The target is the sporulation protein YabP from Eubacteriales.

Target sequence: MEDKVNSNTHHRLVINDRERVSITGVTDVISFDTDAVIIETEMGTLTIKGMDLHVNRLNLDKEELDLDGQIDSLEYSDGARYGSKGSWMSKLFG

Starting nanobody, numbered sequentially along the chain: QVQLQESGGGLVQAGGSLRLSCAASGNNFRILRMGWYRQAPGKERELVAGIGYSGKAEYADSVKGRFTISRDNAKNTVYLQMNSLKPEDTAVYYCAVRALSFSPGNRTEPYWGQGTQVTVSS

Here is the predicted structure of the unmutated complex.
């Protein structure tokens, strides 16, 4: 079994003017839509809501995401349990 | 547009094994999560296994310990190793990916394969 690359990137979130967001420690992107972004981070699931959200840059190998738009809210939740009905994977292909 | 090429399905006797593969290709996209769903006659499509870009996997309870999902990010390819197959695993298996398009809209979209039949005889 090939070992997974361990992330040494700390999670940081920088918001400028409620318009530009730079995020490190991004381990996966669950969904990205113009009004909501859901990502996995080293510190849990992060949901960003707003309007006209756009990806400026995404590099998952470096665990980096830059986005811009009009930011309404940011919410963390702790990870979901395996087998949960609300798991991110079970919701995508309805 | 993302195109999915599935392979590896077929007929196998109970207790046997199959390995499914699905390669994603296309321009102006980043493949994020990948996985497998299945649909048996008269039943709803259900998640079998999924895997994120980092390699974190999730499995349906009915296949845990028997199926293993993996991915090769360089080839945008996902694999499903199915061991200890049972007649109830008989279904059409669909490759599914979620991809971020850098075309207008700049959003994640689901993409589905055409499906491959897996039949497990008793």
């Amino acid at each position: 079994m090939e070992d997974k690359v361990n992330s040494n990137t700390h999670h940081r979130l920088v918001i400028n003017d409620r318009e530009r967001v730079s995020i490190t420690g991004v381990t996966d992107v669950i969904s990205f839509d113009t009004d909501a972004v859901i990502i996995e981070t080293e510190m849990g699931t992060l949901t960003i809501k707003g309007m006209d959200l756009h990806v400026n840059r995404l590099n998952l190998d470096k665990e980096e995401l830059d986005l811009d738009g009009q930011i309404d809210s940011l919410e963390y939740s702790d990870g979901a349990r395996y087998g949960s009905k609300g798991s991110w994977m079970s919701k995508l292909f309805g | 547009q993302v195109q999915l090429q599935e392979s590896g399905g077929g007929l196998v006797q109970a207790g046997g094994s199959l390995r499914l593969s699905c390669a994603a290709s296309g321009n102006n996209f980043r493949i994020l999560r990948m996985g497998w769903y299945r649909q048996a006659p008269g039943k709803e499509r259900e998640l079998v296994a999924g895997i994120g870009y980092s390699g974190k996997a999730e499995y349906a309870d009915s296949v845990k310990g028997r199926f293993t999902i993996s991915r090769d990010n360089a080839k945008n390819t996902v694999y499903l190793q199915m061991n200890s197959l049972k007649p109830e695993d008989t279904a059409v298996y669909y490759c599914a990916v979620r991809a971020l398009s850098f075309s207008p809209g700049n959003r994640t979209e689901p993409y589905w394969g055409q499906g491959t039949q897996v039949t497990v005889s008793s």

All structures and binding effects described here come from computation, and none has been measured in a lab.

## Trial 1: I51L/G52H/G105Q

In the starting binder, CDR2 residues I51 and G52 graze the target's W88, and also M89 and D28 respectively. G105 in CDR3 just brushes the target's T34.

The complex with I51L/G52H/G105Q is likely far looser than with the running best, which for now is the starting design. No reliable pose emerges. Replacing glycines may crowd the interface or strain the loops, and the mutations are dropped.

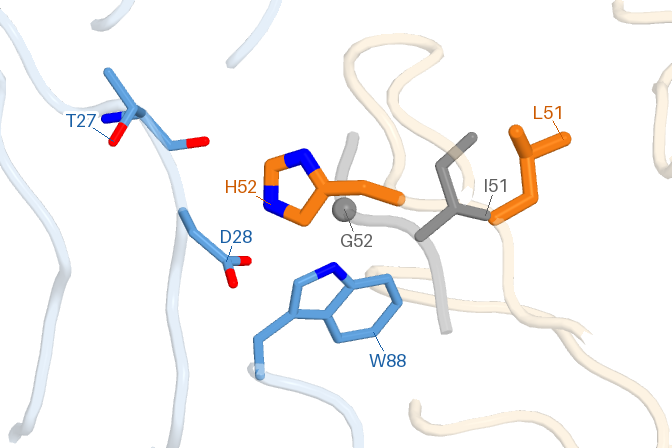
G52H and I51L near the target's T27, D28 and W88, with old side chains in gray, new ones in orange and target residues in blue. These views use one predicted model apiece and draw its polar contacts as dashes; only those that persist from model to model count as bonds in the text.

## Trial 2: Y53R/R98H/R107W

The binder's Y53 (CDR2) lies against the target's L60 and D61 and hydrogen-bonds to D61 and D28. In CDR3, R98 holds the target's L92, while R107 skims F32 and D33.

With Y53R/R98H/R107W, the binder is predicted to bind much less strongly. Its placement becomes uncertain, perhaps because established contacts in separate loops are disturbed at once. The set is discarded.

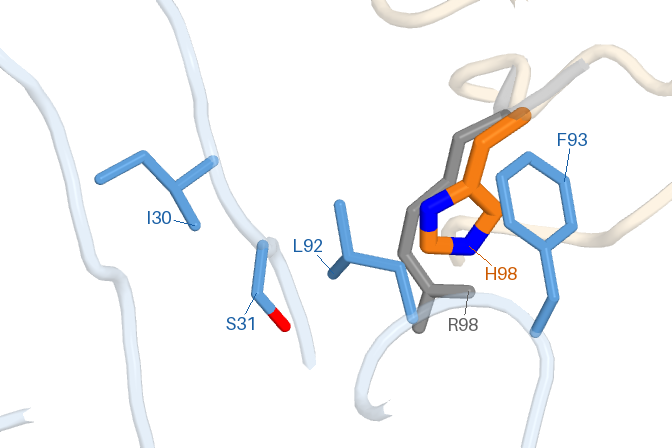
R98H beside the target's I30, S31, L92 and F93.

## Trial 3: S54T

S54, in the binder's CDR2, makes only glancing contact with the target's T27.

So here's the deal with S54T: it is predicted to bind about the same. Threonine's extra methyl group lets it rest on T27, but the binder's Y53 loses its backbone hydrogen bond to the target's D28. The effects may cancel, and serine stays.

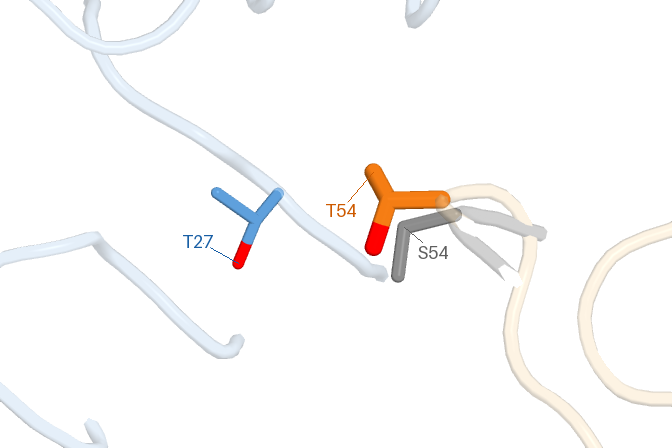
S54T next to the target's T27.

## Trial 4: R33Y

The binder's R33, in CDR1, leans on the target's helical W88 and L92 and hydrogen-bonds to the W88 backbone.

The predicted effect of R33Y on binding is a large improvement. The tyrosine contacts the target's strand at D28 and I30 and its helix at M89, L92 and F93. The binder's S54 also gains hydrogen bonds to D28 and contact with T27. An aromatic ring probably suits this largely hydrophobic space between strand and helix. This becomes the running best.

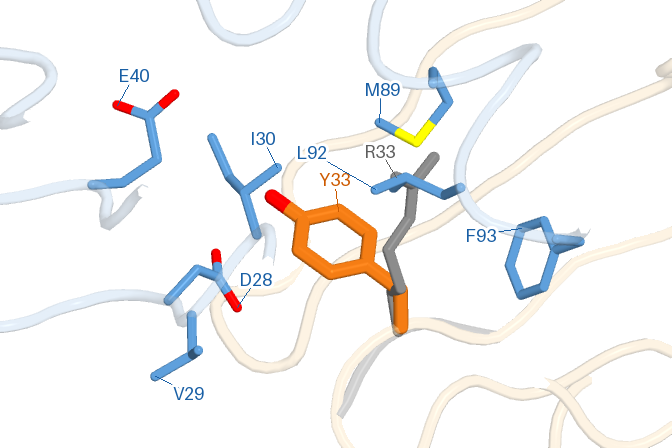
R33Y among the target's D28, I30, M89, L92 and F93.

## Trial 5: Y53H/K56F/V97F

The binder's Y53 still engages the target's D28, L60 and D61. K56 (CDR2) has no lasting partner, and V97 (CDR3) only brushes the target's F93.

The complex with Y53H/K56F/V97F is likely far looser than with the running best. There is no dependable pose to inspect. Histidine may lack tyrosine's reach, or the phenylalanines may not fit. None is kept.

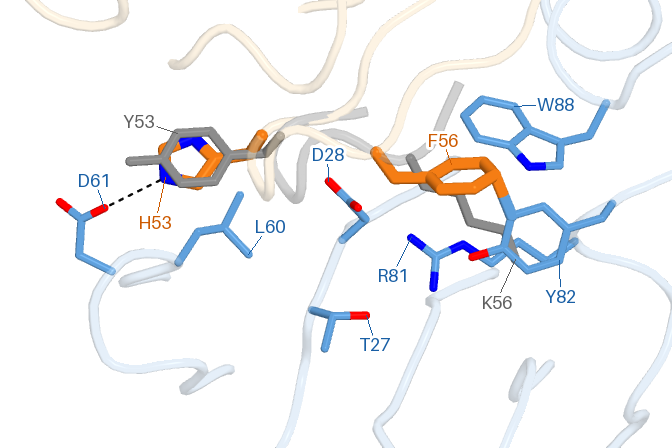
Y53H and K56F with the target's D28, L60, D61, Y82 and W88.

## Trial 6: G52K

With no side chain, the binder's G52 scarcely reaches the target's D28.

Given G52K, the binder is expected to bind less strongly. The lysine forms salt bridges with the target's D28 and E40 and lies against W88, but the binder's Y53 and S54 lose their backbone hydrogen bonds to D28. In this setting, the charge pairs apparently do not repay the disturbance to CDR2. The running best is unchanged.

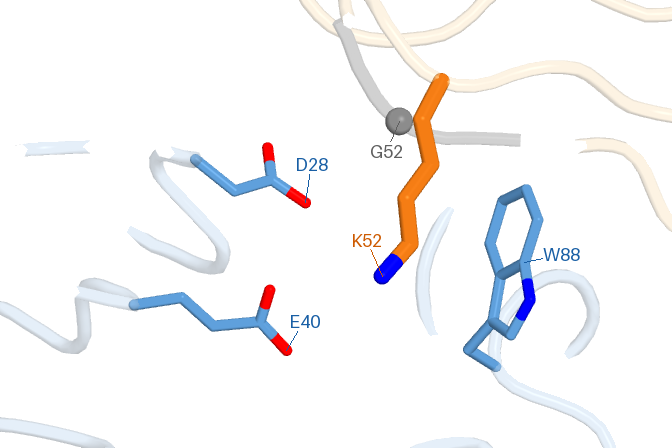
G52K with the target's D28, E40 and W88.

## Trial 7: Y53G/S54D/L100V

The binder's Y53 covers the target's L60 and D61, and S54 touches T27 and hydrogen-bonds to D28. In CDR3, L100 sits on the target's F32 and V55.

Here's the deal with Y53G/S54D/L100V: predicted binding is far worse. The binder finds no convincing pose. Plausible causes include the lost ring, the shorter hydrophobic side chain and a new negative charge near the target's D28. All three are dropped.

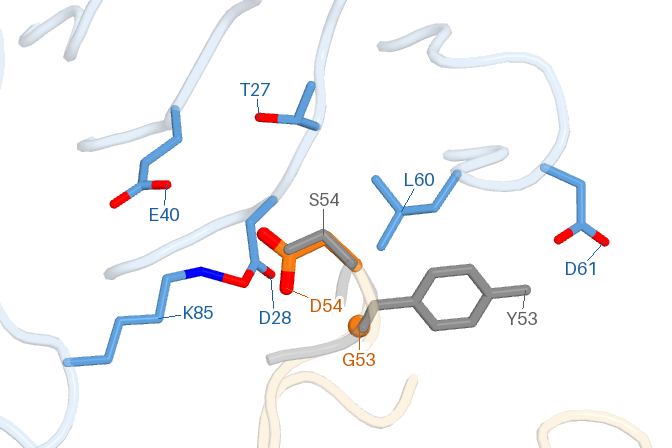
S54D and Y53G near the target's T27, D28, L60 and D61.

## Trial 8: L32F

L32, in the binder's CDR1, rests against the target's V29.

Judged against the running best, L32F brings a reduction in predicted binding. Phenylalanine keeps V29 and reaches the target's L58 and L60, but the binder's R30 loses its contact with L58. The larger ring may simply displace its neighbor, so more contact at one position need not help overall. Leucine stays.

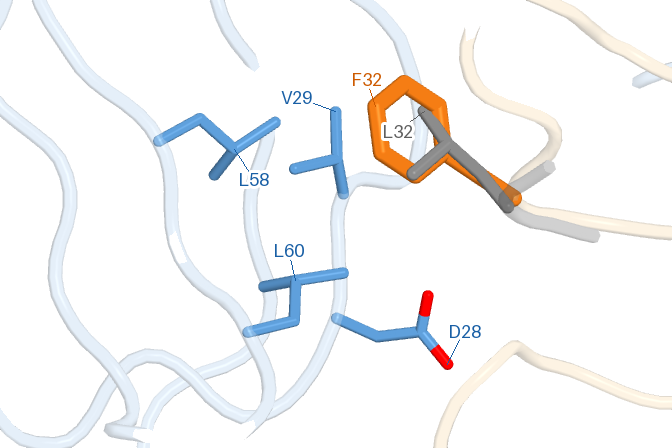
L32F beside the target's V29, L58 and L60.

## Trial 9: R30Q/K56R/T108K

The binder's R30 (CDR1) touches the target's L58, while K56 has no regular contact. T108 (CDR3) lies along the target's S31 and F32, pairing backbone to backbone with F32.

The complex with R30Q/K56R/T108K is likely much looser than with the running best. The new contacts look attractive: Q30 reaches the target's L58 and L60, R56 forms a salt bridge with E40, and K108 forms one with D33. However, the hydrogen bonds from position 108 to the F32 backbone vanish. That pairing may matter more than the added salt bridges, though this trial cannot isolate it. The set is dropped.

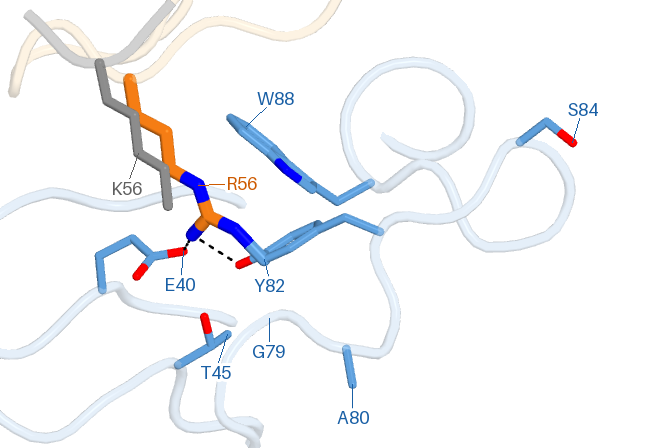
K56R near the target's E40, Y82 and W88.

## Trial 10: R30L/G52K/N106S

The binder's R30 lies on the target's L58, and G52 grazes D28. N106, in CDR3, contacts the target's H54 and V55 and hydrogen-bonds to the V55 backbone.

With R30L/G52K/N106S, the binder is predicted to bind more strongly. L30 covers the target's L58 and L60, a natural match of hydrophobic side chains. S106 keeps asparagine's contacts and adds F32. K52 pairs with D28, again at the cost of CDR2 backbone hydrogen bonds. Since G52K alone was unfavorable, the gain probably comes from one or both of its companions, or from the combination. All three join the running best.

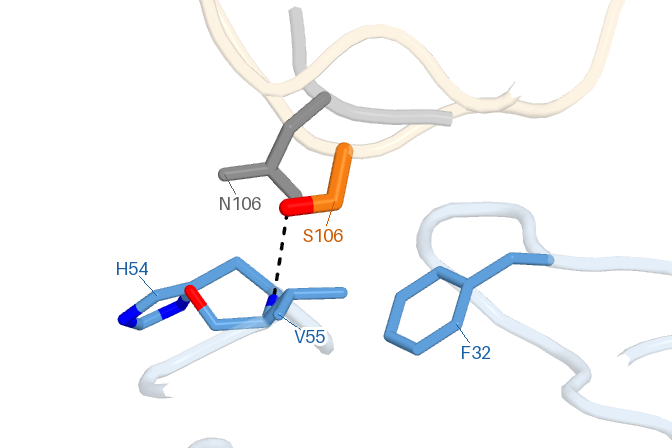
N106S against the target's F32, H54 and V55.

## Trial 11: Y33R/G105S/P110D

The binder's Y33 now touches the target's D28, V29, I30, W88 and L92, with hydrogen bonds to D28 and the V29 backbone. In CDR3, G105 has no stable contact and P110 rests on the target's F93.

So here's the deal with Y33R/G105S/P110D: it is predicted to bind better. The pose shifts, and the restored R33 forms salt bridges with the target's D28 and E40 while contacting L92 and F93. The binder's K52 gives up its bridge to D28. S105 finds no partner, and D110 only grazes F93.

Tyrosine was much preferred at position 33 earlier, so the best residue here seems to depend on its surroundings and the pose. No single mutation can take the credit, and the trio enters the running best.

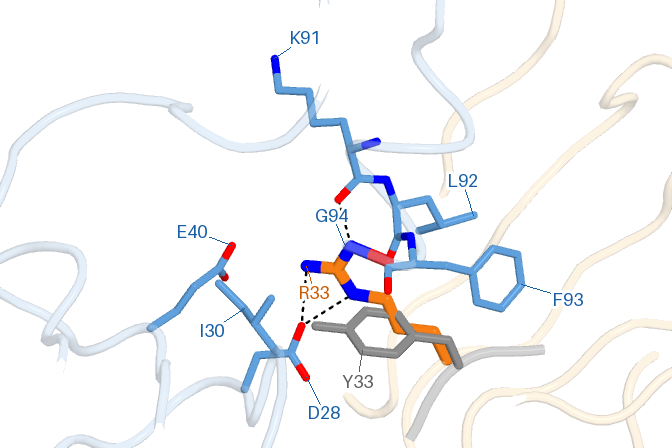
Y33R with the target's D28, E40, L92 and F93.

## Trial 12: N28G/R98Y/S101I

The binder's N28 (CDR1) and S101 (CDR3) have no consistent target contacts. R98 now hydrogen-bonds to the backbone of the target's I30 and leans on F93.

The predicted effect of N28G/R98Y/S101I is neutral. Y98 preserves the hydrogen bond and lies against the target's I30 and M89, while G28 and I101 stay unengaged. Tyrosine seems able to stand in for arginine here, but the set is not adopted.

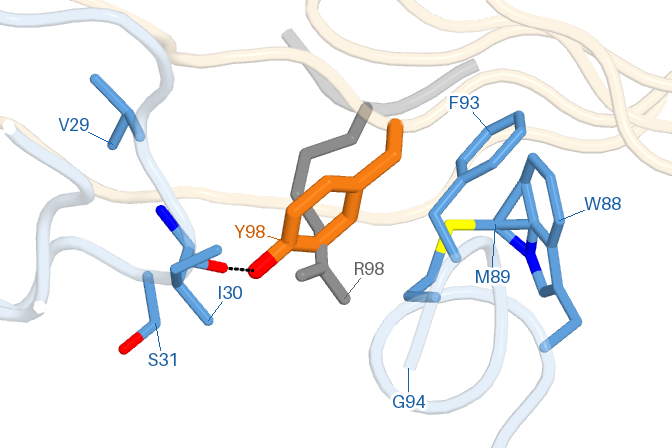
R98Y near the target's I30, M89 and F93.

## Trial 13: L30Y/E58V/S106G

The binder's L30 covers the target's L58 and L60, and E58 (CDR2) skims W88. S106 sits against the target's F32, H54 and V55.

The complex with L30Y/E58V/S106G is likely looser than with the running best. Y30 adds the target's N59 and a hydrogen bond to the L60 backbone, and V58 reaches L92. G106, however, loses the hold on H54 and V55, including the backbone hydrogen bond. That loss is a reasonable suspect, and the mutations are left behind.

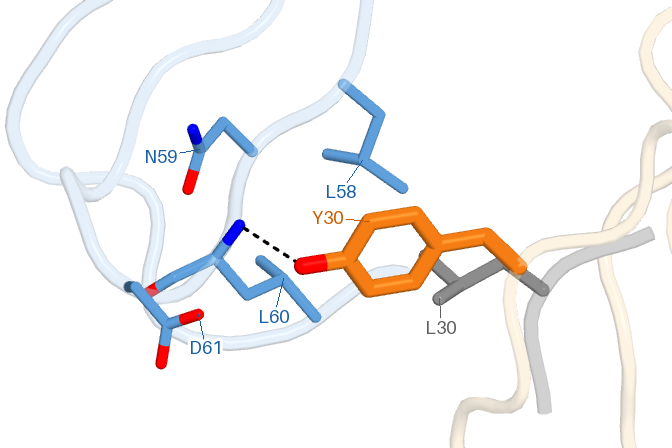
L30Y along the target's L58, N59 and L60.

## Trial 14: N28G

This trial changes only the binder's N28, which has no persistent contact with the target.

With N28G, the binder is expected to bind about as strongly. Glycine finds no partner either, although the binder's R98 picks up a hydrogen bond to the target's L92 backbone. Position 28 probably contributes little, and asparagine stays.

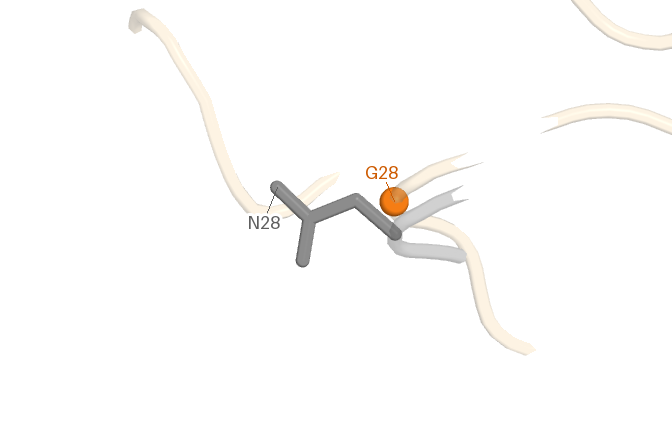
N28G, with no target residue close enough to be drawn.

## Trial 15: M34A/G50S/S105D

The binder's M34 (CDR1) brushes the target's L92 and F93, and G50 (CDR2) brushes W88 and L92. S105 has no steady partner.

Here's the deal with M34A/G50S/S105D: predicted binding is about the same. D105 touches the target's T34 and hydrogen-bonds to H54, while A34 and S50 make no lasting contact. The binder's R33 and K52 lose their salt bridges to the target's E40, which may offset the gain. The running best stands.

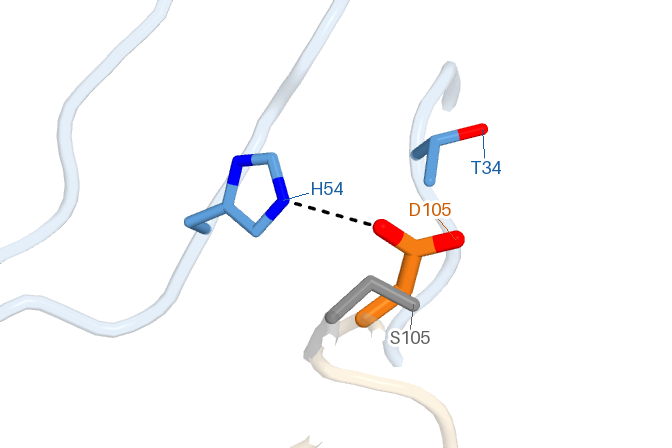
S105D beside the target's T34 and H54.

## Trial 16: R33W/K52Q/L100D

The binder's R33 pairs with the target's D28 and E40 and contacts L92 and F93. K52 also pairs with E40, and L100 rests on the target's F32.

The effect of R33W/K52Q/L100D on predicted binding is a large reduction. No trustworthy pose remains. The set removes positive charges facing an acidic patch and puts a carboxylate by a hydrophobic ring, either of which could be costly. It is discarded.

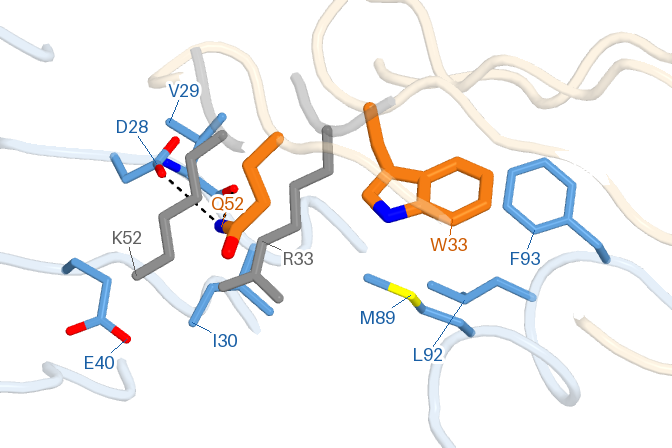
R33W and K52Q near the target's D28, E40, L92 and F93.

## Trial 17: L32R/Y53E/Y59W

The binder's L32 touches the target's V29, while Y53 lies on L60 and D61 and hydrogen-bonds to D61. Y59, in CDR2, is not steadily engaged.

The complex with L32R/Y53E/Y59W is likely far looser than with the running best. R32 trades the target's V29 for a salt bridge with D28, E53 hardly reaches L60, and W59 stays unengaged. The binder's L30 also loses the target's L58 and L60. Uncovering this hydrophobic surface probably costs more than the new charge pair returns. Nothing is carried forward.

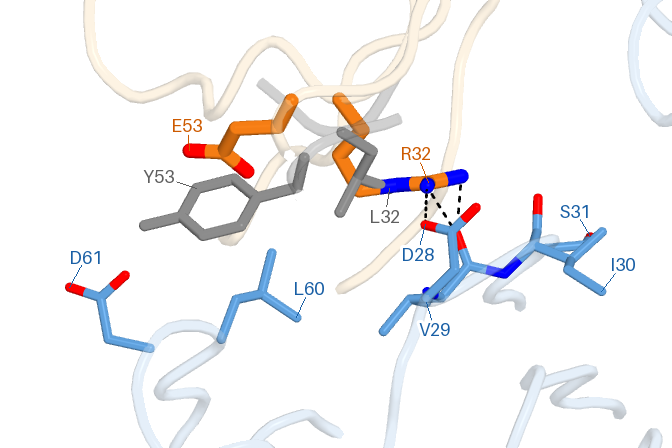
L32R and Y53E with the target's D28, V29, L60 and D61.

## Trial 18: S106R

The binder's S106 nestles against the target's F32, H54 and V55 and hydrogen-bonds to the V55 backbone.

With S106R, the binder is predicted to bind less strongly. Arginine keeps that hydrogen bond and adds one to the target's N56, but no longer fits snugly against F32 and V55. A compact side chain probably suits this spot better, so serine stays.

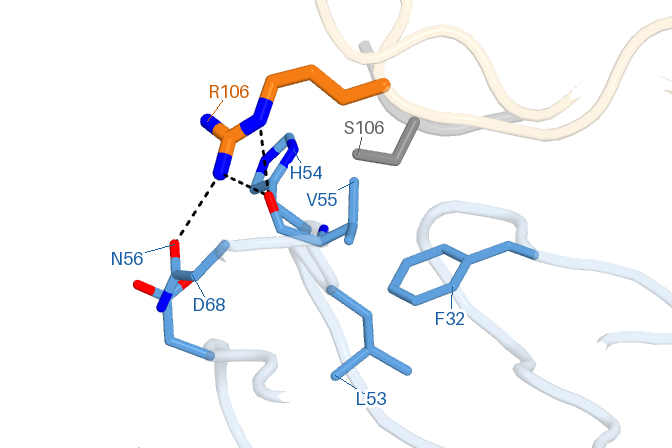
S106R among the target's F32, H54, V55 and N56.

## Trial 19: L30F/Y53L/R107D

The binder's L30 contacts the target's L58 and L60, and Y53 holds L60 and D61. R107 forms a salt bridge with the target's D33.

So here's the deal with L30F/Y53L/R107D: predicted binding is far worse. F30 retains only the target's L58, L53 retains only L60, and D107 puts a negative charge next to D33. Repulsion and lost contacts probably add up, and the set is dropped.

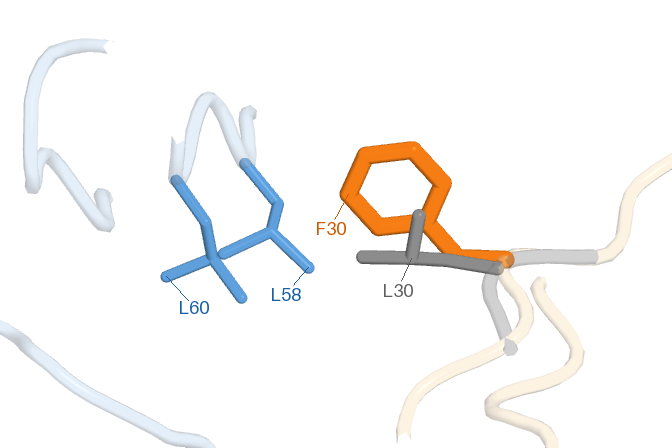
L30F beside the target's L58 and L60.

## What this target wants

The overall best is the design from trial 11, which is predicted to bind far better than the start and has a confidently modelled interface. It carries R30L/G52K/G105S/N106S/P110D, with position 33 back at arginine.

Final sequence: QVQLQESGGGLVQAGGSLRLSCAASGNNFLILRMGWYRQAPGKERELVAGIKYSGKAEYADSVKGRFTISRDNAKNTVYLQMNSLKPEDTAVYYCAVRALSFSPSSRTEDYWGQGTQVTVSS

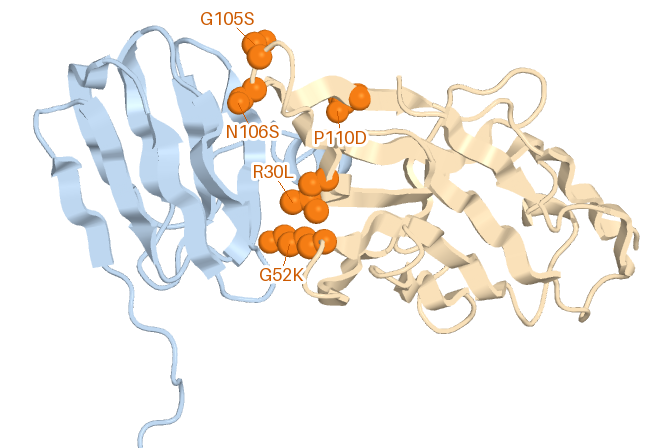
The whole final complex, with the target in pale blue, the binder in pale orange and side chains that differ from the start as orange spheres.

The predictions favor hydrophobic cover for the target's V29, L58 and L60, supplied by the binder's L30, L32 and Y53, with the tyrosine also hydrogen-bonding to the target's D61. Every variant replacing Y53 fares far worse, though always alongside other mutations. The target's helical M89, L92 and F93 are covered by the binder's framework residues Y37 and L47, together with R33, A96 and R98.

They also favor positive charges facing the target's acids: the binder's R33 at D28 and E40, K52 at E40, and R107 at D33. Context matters, since tyrosine at 33 is strongly favored in the starting design and lysine at 52 is unfavorable when introduced alone.

Around the target's F32 and V55, the favored CDR3 has hydrophobic L100 and F102, a small polar residue at 106 bonding to the V55 backbone, and T108 paired with the F32 backbone.

The predictions argue against extra bulk at binder positions 32 and 106 and, more tentatively, against acidic side chains facing the target's acids or hydrophobic patches. Above all, they disfavor buying a new salt bridge at the expense of backbone hydrogen bonds or close hydrophobic contact.